Minibinder variants against Methylophaga phosphoglycolate phosphatase

The starting design was a helical minibinder of 63 residues, modelled against phosphoglycolate phosphatase from Methylophaga. All structures and binding outcomes here were computed, not measured.

Target: MTVLKNKKYIFFDFDGTLVDSAACILSSYEFVMQTFDMKPKVKIEQGIIGPPLPETMKMLVGDVSEKTLSEMTQCFKERYDAIVEKETLAYSGIEDVLNQLKASDKQLFIATNKRTEPTFSVINELNWKSLFESIQCVDMLPTGQQSKTNLLSNMLHEFEVDPSQALYIGDRTDDQIAALSNQVDFVAVAWGYGDWSDYDGVCLSQVNALNSLLEVD

Starting binder: GNISKEDEELLKELVRLVRNPKTAEDYRLIFEYMEYVVENGLWGHLSKKEQKEIEKFFKEMWI

Folding the sequences together gives this model.
């Protein structure tokens, strides 16, 4: 088992890493199709999760006006925000891992592309706010600076974190890019939405492997 | 500072796509190019008008 020593600051992505948002995303797409009385061109299932909202919506509906597409994406966001706190579940075992990391004097952080309002709705529902030193979302940055790379950079500076003592845990390539650009080690998780089949680095297939990786009892 | 010819053409294409996206691929490229713009510090090479158009696009289109 791979063990990473001297990691004191643990940064997590949110959707696809700590919480499973698939049911919420898929049901929101179903709601939009029903609302606009449209049949999706591809099956609404977990395999469609990943691309940005307007790209995915366009794949589902095809040739609609830009105005209709805008209305559909707004409908998606309103539905998603209305159900997100009840339909977003922690991955099995994650809460136990977070509690164990906190108890072992790790400082925990969230750095996410998820919008601030739905992120905090889920955090509040799960009662996780006290587990994290900071929870930051890319939309807190000005538009021209919005990236996980810049978000992580700002967090490292704000909390005076030595990058060599930090670890970023995420499920998608933008997490890896953000970590490496900031000289922070990266660990991929296979249970989320990214494809790590060709990845040569550390990739965990089970949530409870996080304890072993960081030497937490 | 100065930008490469390739980066200048990428900025023009981003603006063109934001103004009239038609296909799923167009939306994919908008997000891909914007990620590149942010990561390479290119935002300031866009005019204020172009910046506002892109800001409006992303405010309305993101989860």
């Amino acid at each position: 088992m791979t063990v990473l020593k001297n990691k004191k600051y643990i940064f997590f992505d949110f959707d696809g890493t700590l919480v499973d948002s698939a049911a919420c995303i898929l049901s929101s797409y179903e709601f939009v199709m029903q609302t606009f009385d449209m049949k999706p061109k591809v099956k609404i299932e977990q395999g469609i999760i990943g691309p940005p909202l307007p790209e995915t919506m366009k794949m589902l509906v095809g040739d609609v006006s830009e105005k209709t597409l805008s209305e559909m994406t707004q409908c998606f966001k309103e539905r998603y925000d209305a159900i997100v706190e009840k339909e977003t579940l922690a991955y099995s075992g994650i809460e136990d891992v977070l509690n164990q990391l906190k108890a072992s004097d790790k400082q925990l952080f969230i750095a996410t592309n998820k919008r601030t309002e739905p992120t905090f709705s889920v955090i509040n529902e799960l009662n996780w706010k006290s587990l994290f030193e900071s929870i930051q979302c890319v939309d807190m940055l000005p538009t021209g600076q919005q990236s996980k790379t810049n978000l992580l950079s700002n967090m490292l500076h704000e909390f005076e974190v030595d990058p060599s003592q930090a670890l970023y845990i995420g499920d998608r390539t933008d997490d890896q890019i953000a970590a490496l650009s900031n000289q922070v080690d990266f660990v991929a998780v296979a249970w989320g939405y990214g494809d790590w089949s060709d990845y040569d680095g550390v990739c965990l297939s089970q949530v409870n492997a996080l304890n072993s990786l960081l030497e937490v009892d | 500072g100065n930008i490469s010819k390739e980066d200048e053409e990428l900025l023009k294409e981003l603006v063109r796509l934001v103004r009239n996206p038609k296909t799923a691929e167009d939306y994919r490229l908008i997000f891909e190019y914007m990620e590149y713009v942010v990561e390479n510090g290119l935002w300031g090479h866009l005019s204020k008008k172009e910046q506002k158009e892109i800001e409006k696009f992303f405010k309305e289109m993101w989860i």

The binder's second helix laid Ala24, Tyr27, Arg28 and Phe31 across the target's Pro52 to Met59 stretch, while binder Met34, Val38 and Trp43 met the target loop at Thr143 to Gln145. Met61, in the third helix, rested on target Pro54, and the terminal Ile63 lay against target Leu53, Phe76 and Tyr80. Each round mutated the working design, meaning the best so far, and was compared with it.

Round 1. With M34Y and V38L in place, the binder was predicted to bind worse. In the second helix, Met34 had rested on target Thr143, whereas tyrosine only grazed Gln146. Leu38 kept target Gly144 but exchanged Gln145 for Gln146 and Ser147, and binder Glu39 gained a hydrogen bond to target Thr149. The cost could not be assigned to either mutation, and both were dropped.

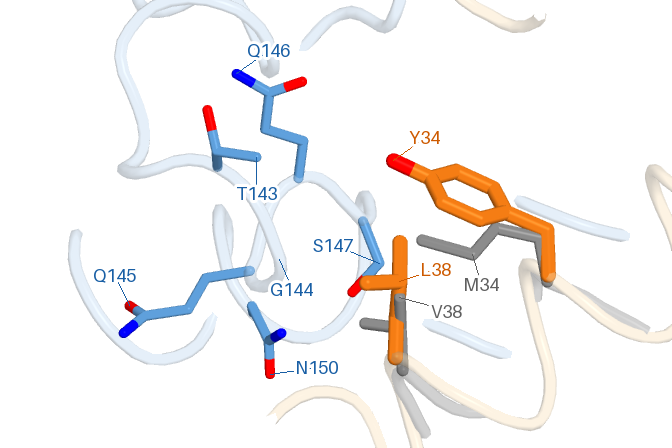
M34Y and V38L near target Thr143 to Ser147, with old side chains gray, new ones orange and target residues blue. Dashes in these pictures mark polar contacts in a single prediction; the text counts only contacts that most of the models share.

Round 2. The F58M variant outperformed the working design in predicted binding. Phe58, in the third helix, had made no lasting target contact, while methionine settled against target Thr143, which binder Met34 no longer touched. A flexible, unbranched side chain may reach this loop more easily than a rigid ring. F58M was kept.

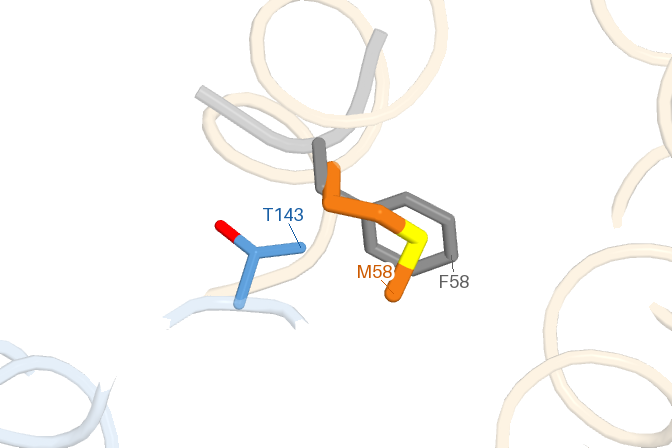
F58M beside target Thr143.

Round 3. Upon A24N, the complex was predicted to form less readily. At this second-helix position, alanine and asparagine both lay against target Lys58, so the contacts did not explain the decline. Asparagine's lower helix propensity may have contributed. Ala24 stayed.

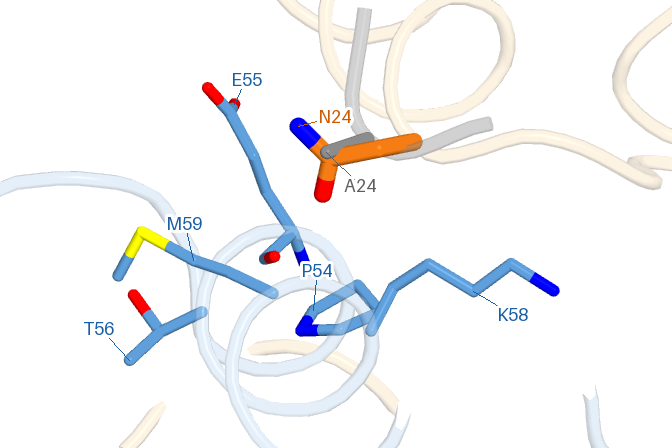
A24N with target Glu55, Lys58 and Met59.

Round 4. Carrying E35Q and F57K, the binder was expected to bind far more readily. Neither glutamate nor glutamine at second-helix position 35 held a target contact. In the third helix, Lys57 formed a salt bridge with target Glu66, where phenylalanine had been unengaged. Binder Val38 also reached target Gln146, and the backbones of binder Met61 and target Leu53 became hydrogen-bonded. Charge pairing may have helped, but neither mutation was tested alone. Both were kept.

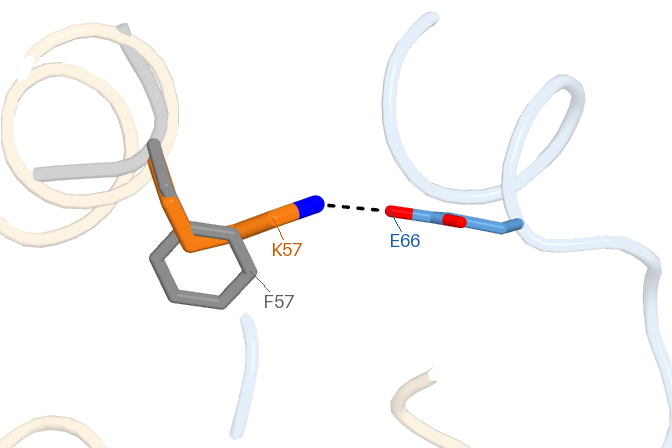
F57K beside target Glu66.

Round 5. With V38Y and W62F in place, predicted binding was about the same. Tyr38 added target Ser147 to valine's contacts and bonded through its backbone to Asn150. In the binder's tail, Phe62 still lay on target Asn113 and Val138, but lost tryptophan's hydrogen bond to Gln146 and replaced packing on Arg115 with a backbone hydrogen bond. Gains and losses may have cancelled. Neither mutation was retained.

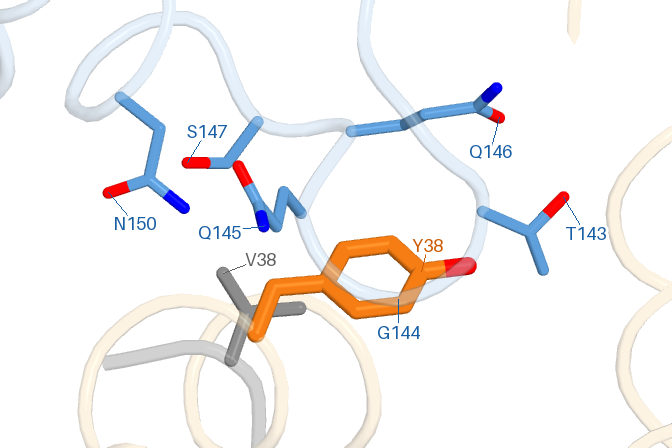
V38Y with target Gly144 to Ser147 and Asn150.

Round 6. The K57M and M61F variant roughly matched the working design in predicted binding. Met57 gave up the salt bridge and only brushed target Glu66. Phe61 preserved methionine's contacts with target Pro52, Pro54 and the Leu53 backbone. Binder Glu60 traded target Ser70 for a hydrogen bond to Thr73 and a salt bridge with Lys77, possibly compensating. The working design stood.

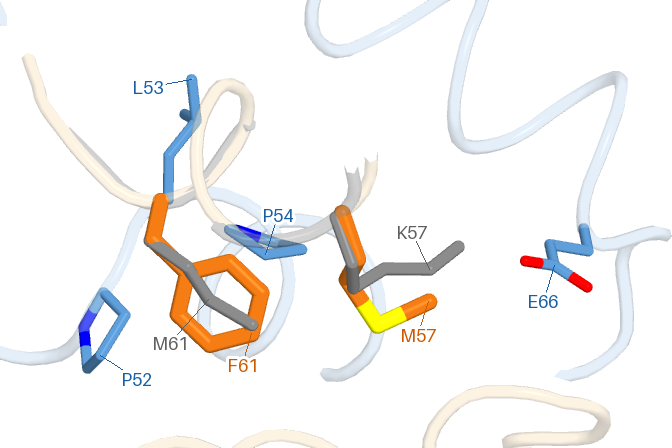
K57M and M61F with target Pro52, Leu53, Pro54 and Glu66.

Round 7. Upon K57A and I63Y, the modelled complex formed about as readily. Ala57 lost touch with the target. At the terminus, Tyr63 left target Tyr80 but reached Ile25 and Tyr29, adding hydrogen bonds to Tyr29 and the Arg115 backbone. Either these offset the missing salt bridge, or that bridge mattered little. Neither mutation was carried forward.

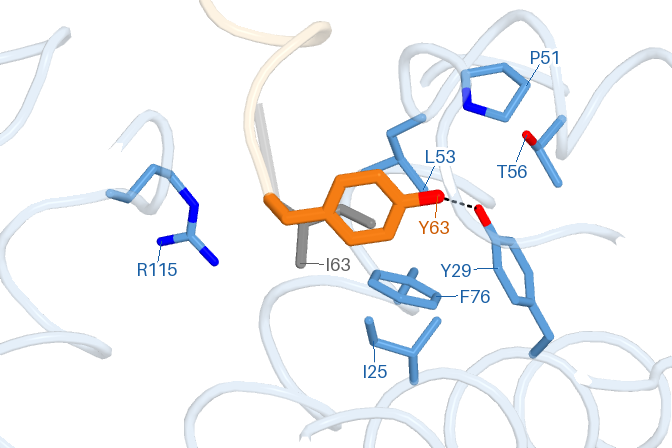
I63Y with target Ile25, Tyr29, Leu53, Phe76 and Arg115.

Round 8. Given K22R and I63W, the binder was expected to bind less readily. Arg22, in the loop before the second helix, kept lysine's backbone hydrogen bond to target Lys58. Trp63 gained target Ile25 but lost Phe76, binder Trp62 came off target Arg115, and binder Glu60 approached the like-charged target Glu66. The bulky indole may have displaced the tail, though its effect was not isolated. Both were dropped.

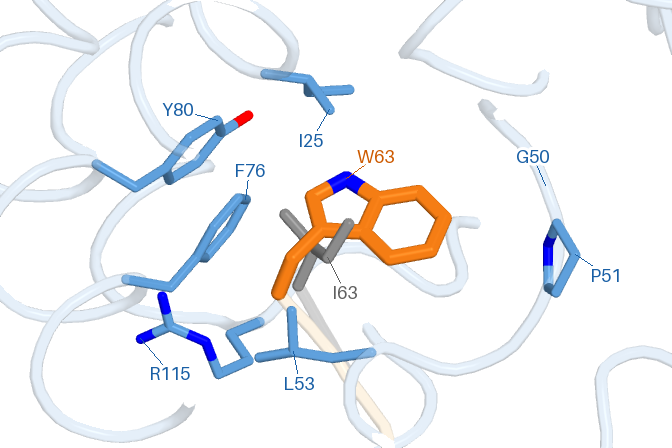
I63W with target Ile25, Leu53, Phe76, Tyr80 and Arg115.

Round 9. With R28D in place, the binder was predicted to bind worse. Arg28, in the second helix, had lain against target Glu55. Aspartate kept that contact and added a backbone hydrogen bond, but set one negative charge beside another, a likely source of repulsion. Binder Ala24 and Met58 also lost their packing, despite new hydrogen bonds elsewhere. Arg28 stayed.

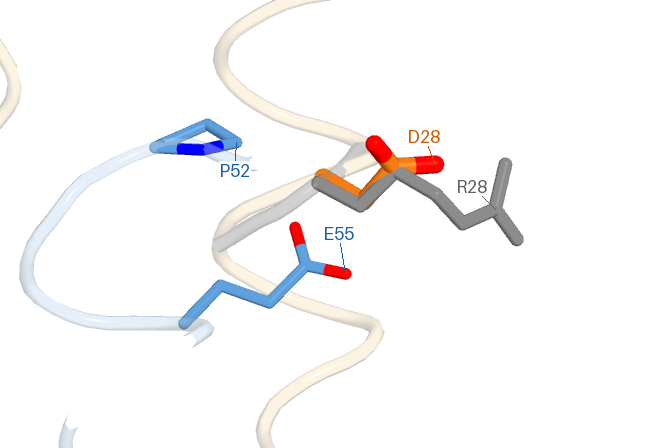
R28D with target Pro52 and Glu55.

Round 10. The W62E variant underperformed the working design in predicted binding. Tryptophan had covered target Asn113, Arg115 and Val138 and hydrogen-bonded to Gln146. Of these, glutamate retained only Arg115, while bonding through its backbone to Lys77 and sitting near the acidic Asp139. Lost aromatic packing and charge repulsion probably both hurt. Trp62 stayed.

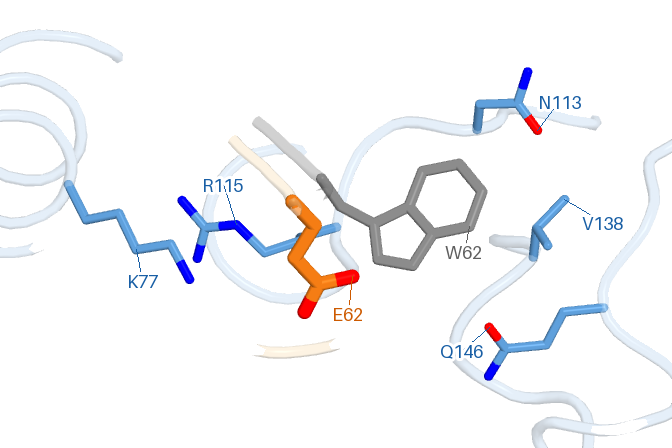
W62E with target Lys77, Asn113, Arg115, Val138 and Gln146.

Round 11. Upon K22E and V38A, the complex was predicted to form more readily. Glu22 preserved the backbone hydrogen bond to target Lys58, now with a complementary charge. Ala38 kept target Gln145, released Gly144 and Gln146, and bonded through its backbone to Asn150. Binder Gln35 and Glu39 settled on target Ser147, with Gln35 also hydrogen-bonding to the Gln146 backbone. The helix may have seated better against this loop, though neither mutation could be credited alone. Both were kept.

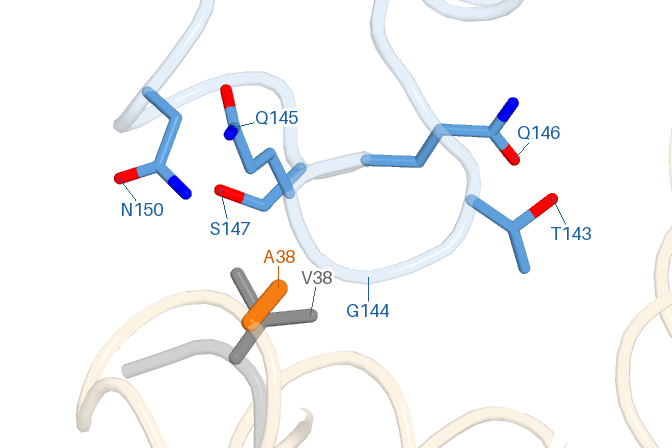
V38A with target Gly144 to Ser147 and Asn150.

Round 12. Carrying A24Y and M61D, the binder was expected to bind less readily. Tyr24 added target Met59 to alanine's contacts with Glu55 and Lys58. Asp61 held on to target Pro54 and the Leu53 backbone but lost Pro52. A short, charged side chain plausibly suited these nonpolar rings poorly, although the tyrosine could also have been responsible. Both were dropped.

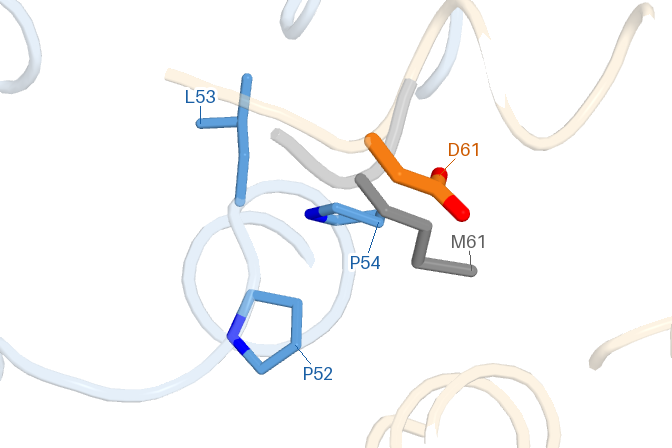
M61D with target Pro52, Leu53 and Pro54.

Round 13. With V18A and Q35F in place, predicted binding was worse. Position 18, in the first helix, only grazed target Glu66 before and after. Phe35 still lay on target Ser147 but lacked the amide for glutamine's hydrogen bond to the Gln146 backbone. That loss may explain the decline, though Ala18 could also have loosened the binder's fold. Neither was kept.

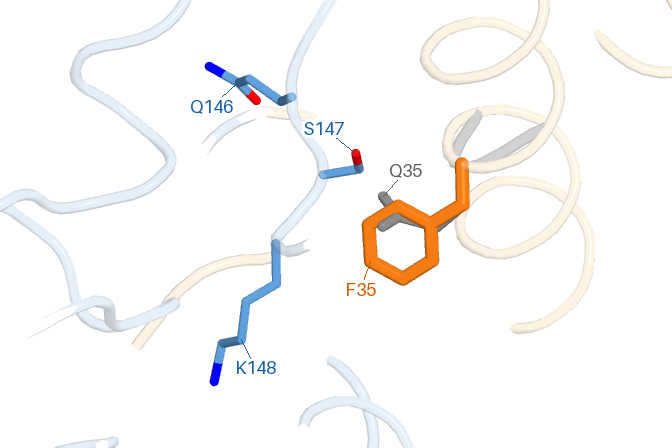
Q35F with target Gln146, Ser147 and Lys148.

Round 14. The R28K and W62Y variant was about level with the working design in predicted binding. Lys28 lay against target Glu55 as arginine had. Tyr62 reproduced tryptophan's packing on target Asn113, Arg115 and Val138 and its hydrogen bond to Gln146, though not the backbone bond to Arg115. Conserving the positive charge and a polar aromatic ring apparently sufficed. The working design was unchanged.

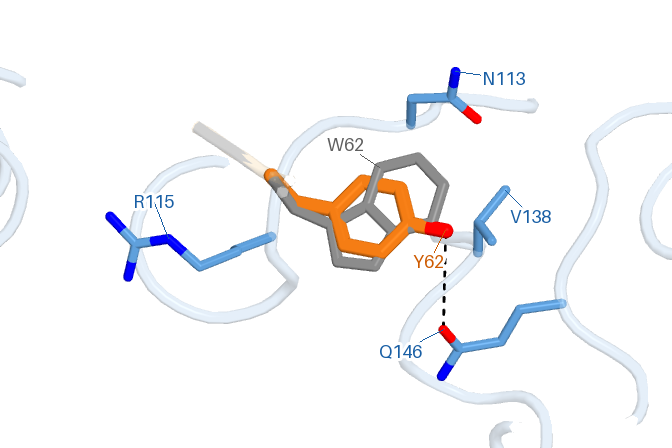
W62Y with target Asn113, Arg115, Val138 and Gln146.

Round 15. Upon V37P and E55S, the modelled complex formed less readily. Pro37 lost valine's faint contact with target Gly144. In the third helix, binder Glu55 had rested on target Thr143, which the shorter serine scarcely reached. Binder Gln35 also lost its bond to target Gln146. Proline may have distorted the second helix, but the two effects were not separated. Both were dropped.

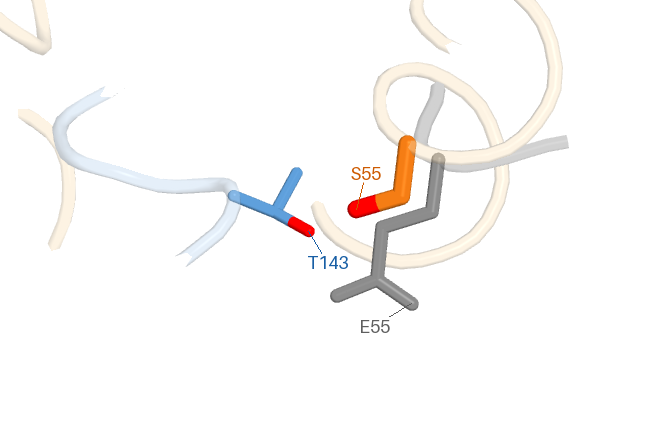
E55S beside target Thr143.

The best design overall came from round 11 and carried K22E, E35Q, V38A, F57K and F58M. Its predicted binding was far better than the start's, and its interface was modelled with confidence.

Final binder: GNISKEDEELLKELVRLVRNPETAEDYRLIFEYMQYVAENGLWGHLSKKEQKEIEKKMKEMWI

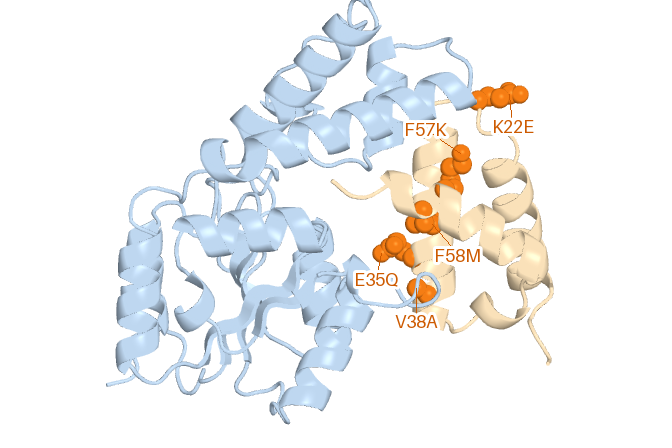
The final complex, with the target pale blue, the binder pale orange and side chains that differ from the start as orange spheres.

The predictions favored nonpolar side chains over target Pro52 and Pro54, supplied by binder Tyr27, Phe31 and Met61. In the tail, they favored an aromatic residue at 62 against target Asn113 and Val138, and isoleucine, or possibly tyrosine, at 63 against Phe76. Along target Thr143 to Asn150, the preferred binder combination was flexible Met58, hydrogen-bonding Gln35 and Glu39, and small Ala38. Binder position 28 did best with a positive charge facing target Glu55, and position 24 with alanine. Binder Glu22 and Lys57 complemented target Lys58 and Glu66, although Lys57 was replaceable alongside other changes. The predictions disfavored acidic residues at binder positions 28 and 62 and asparagine at 24. Less certainly, because these came in pairs, they argued against Asp61, Phe35, Trp63 and proline within the second helix.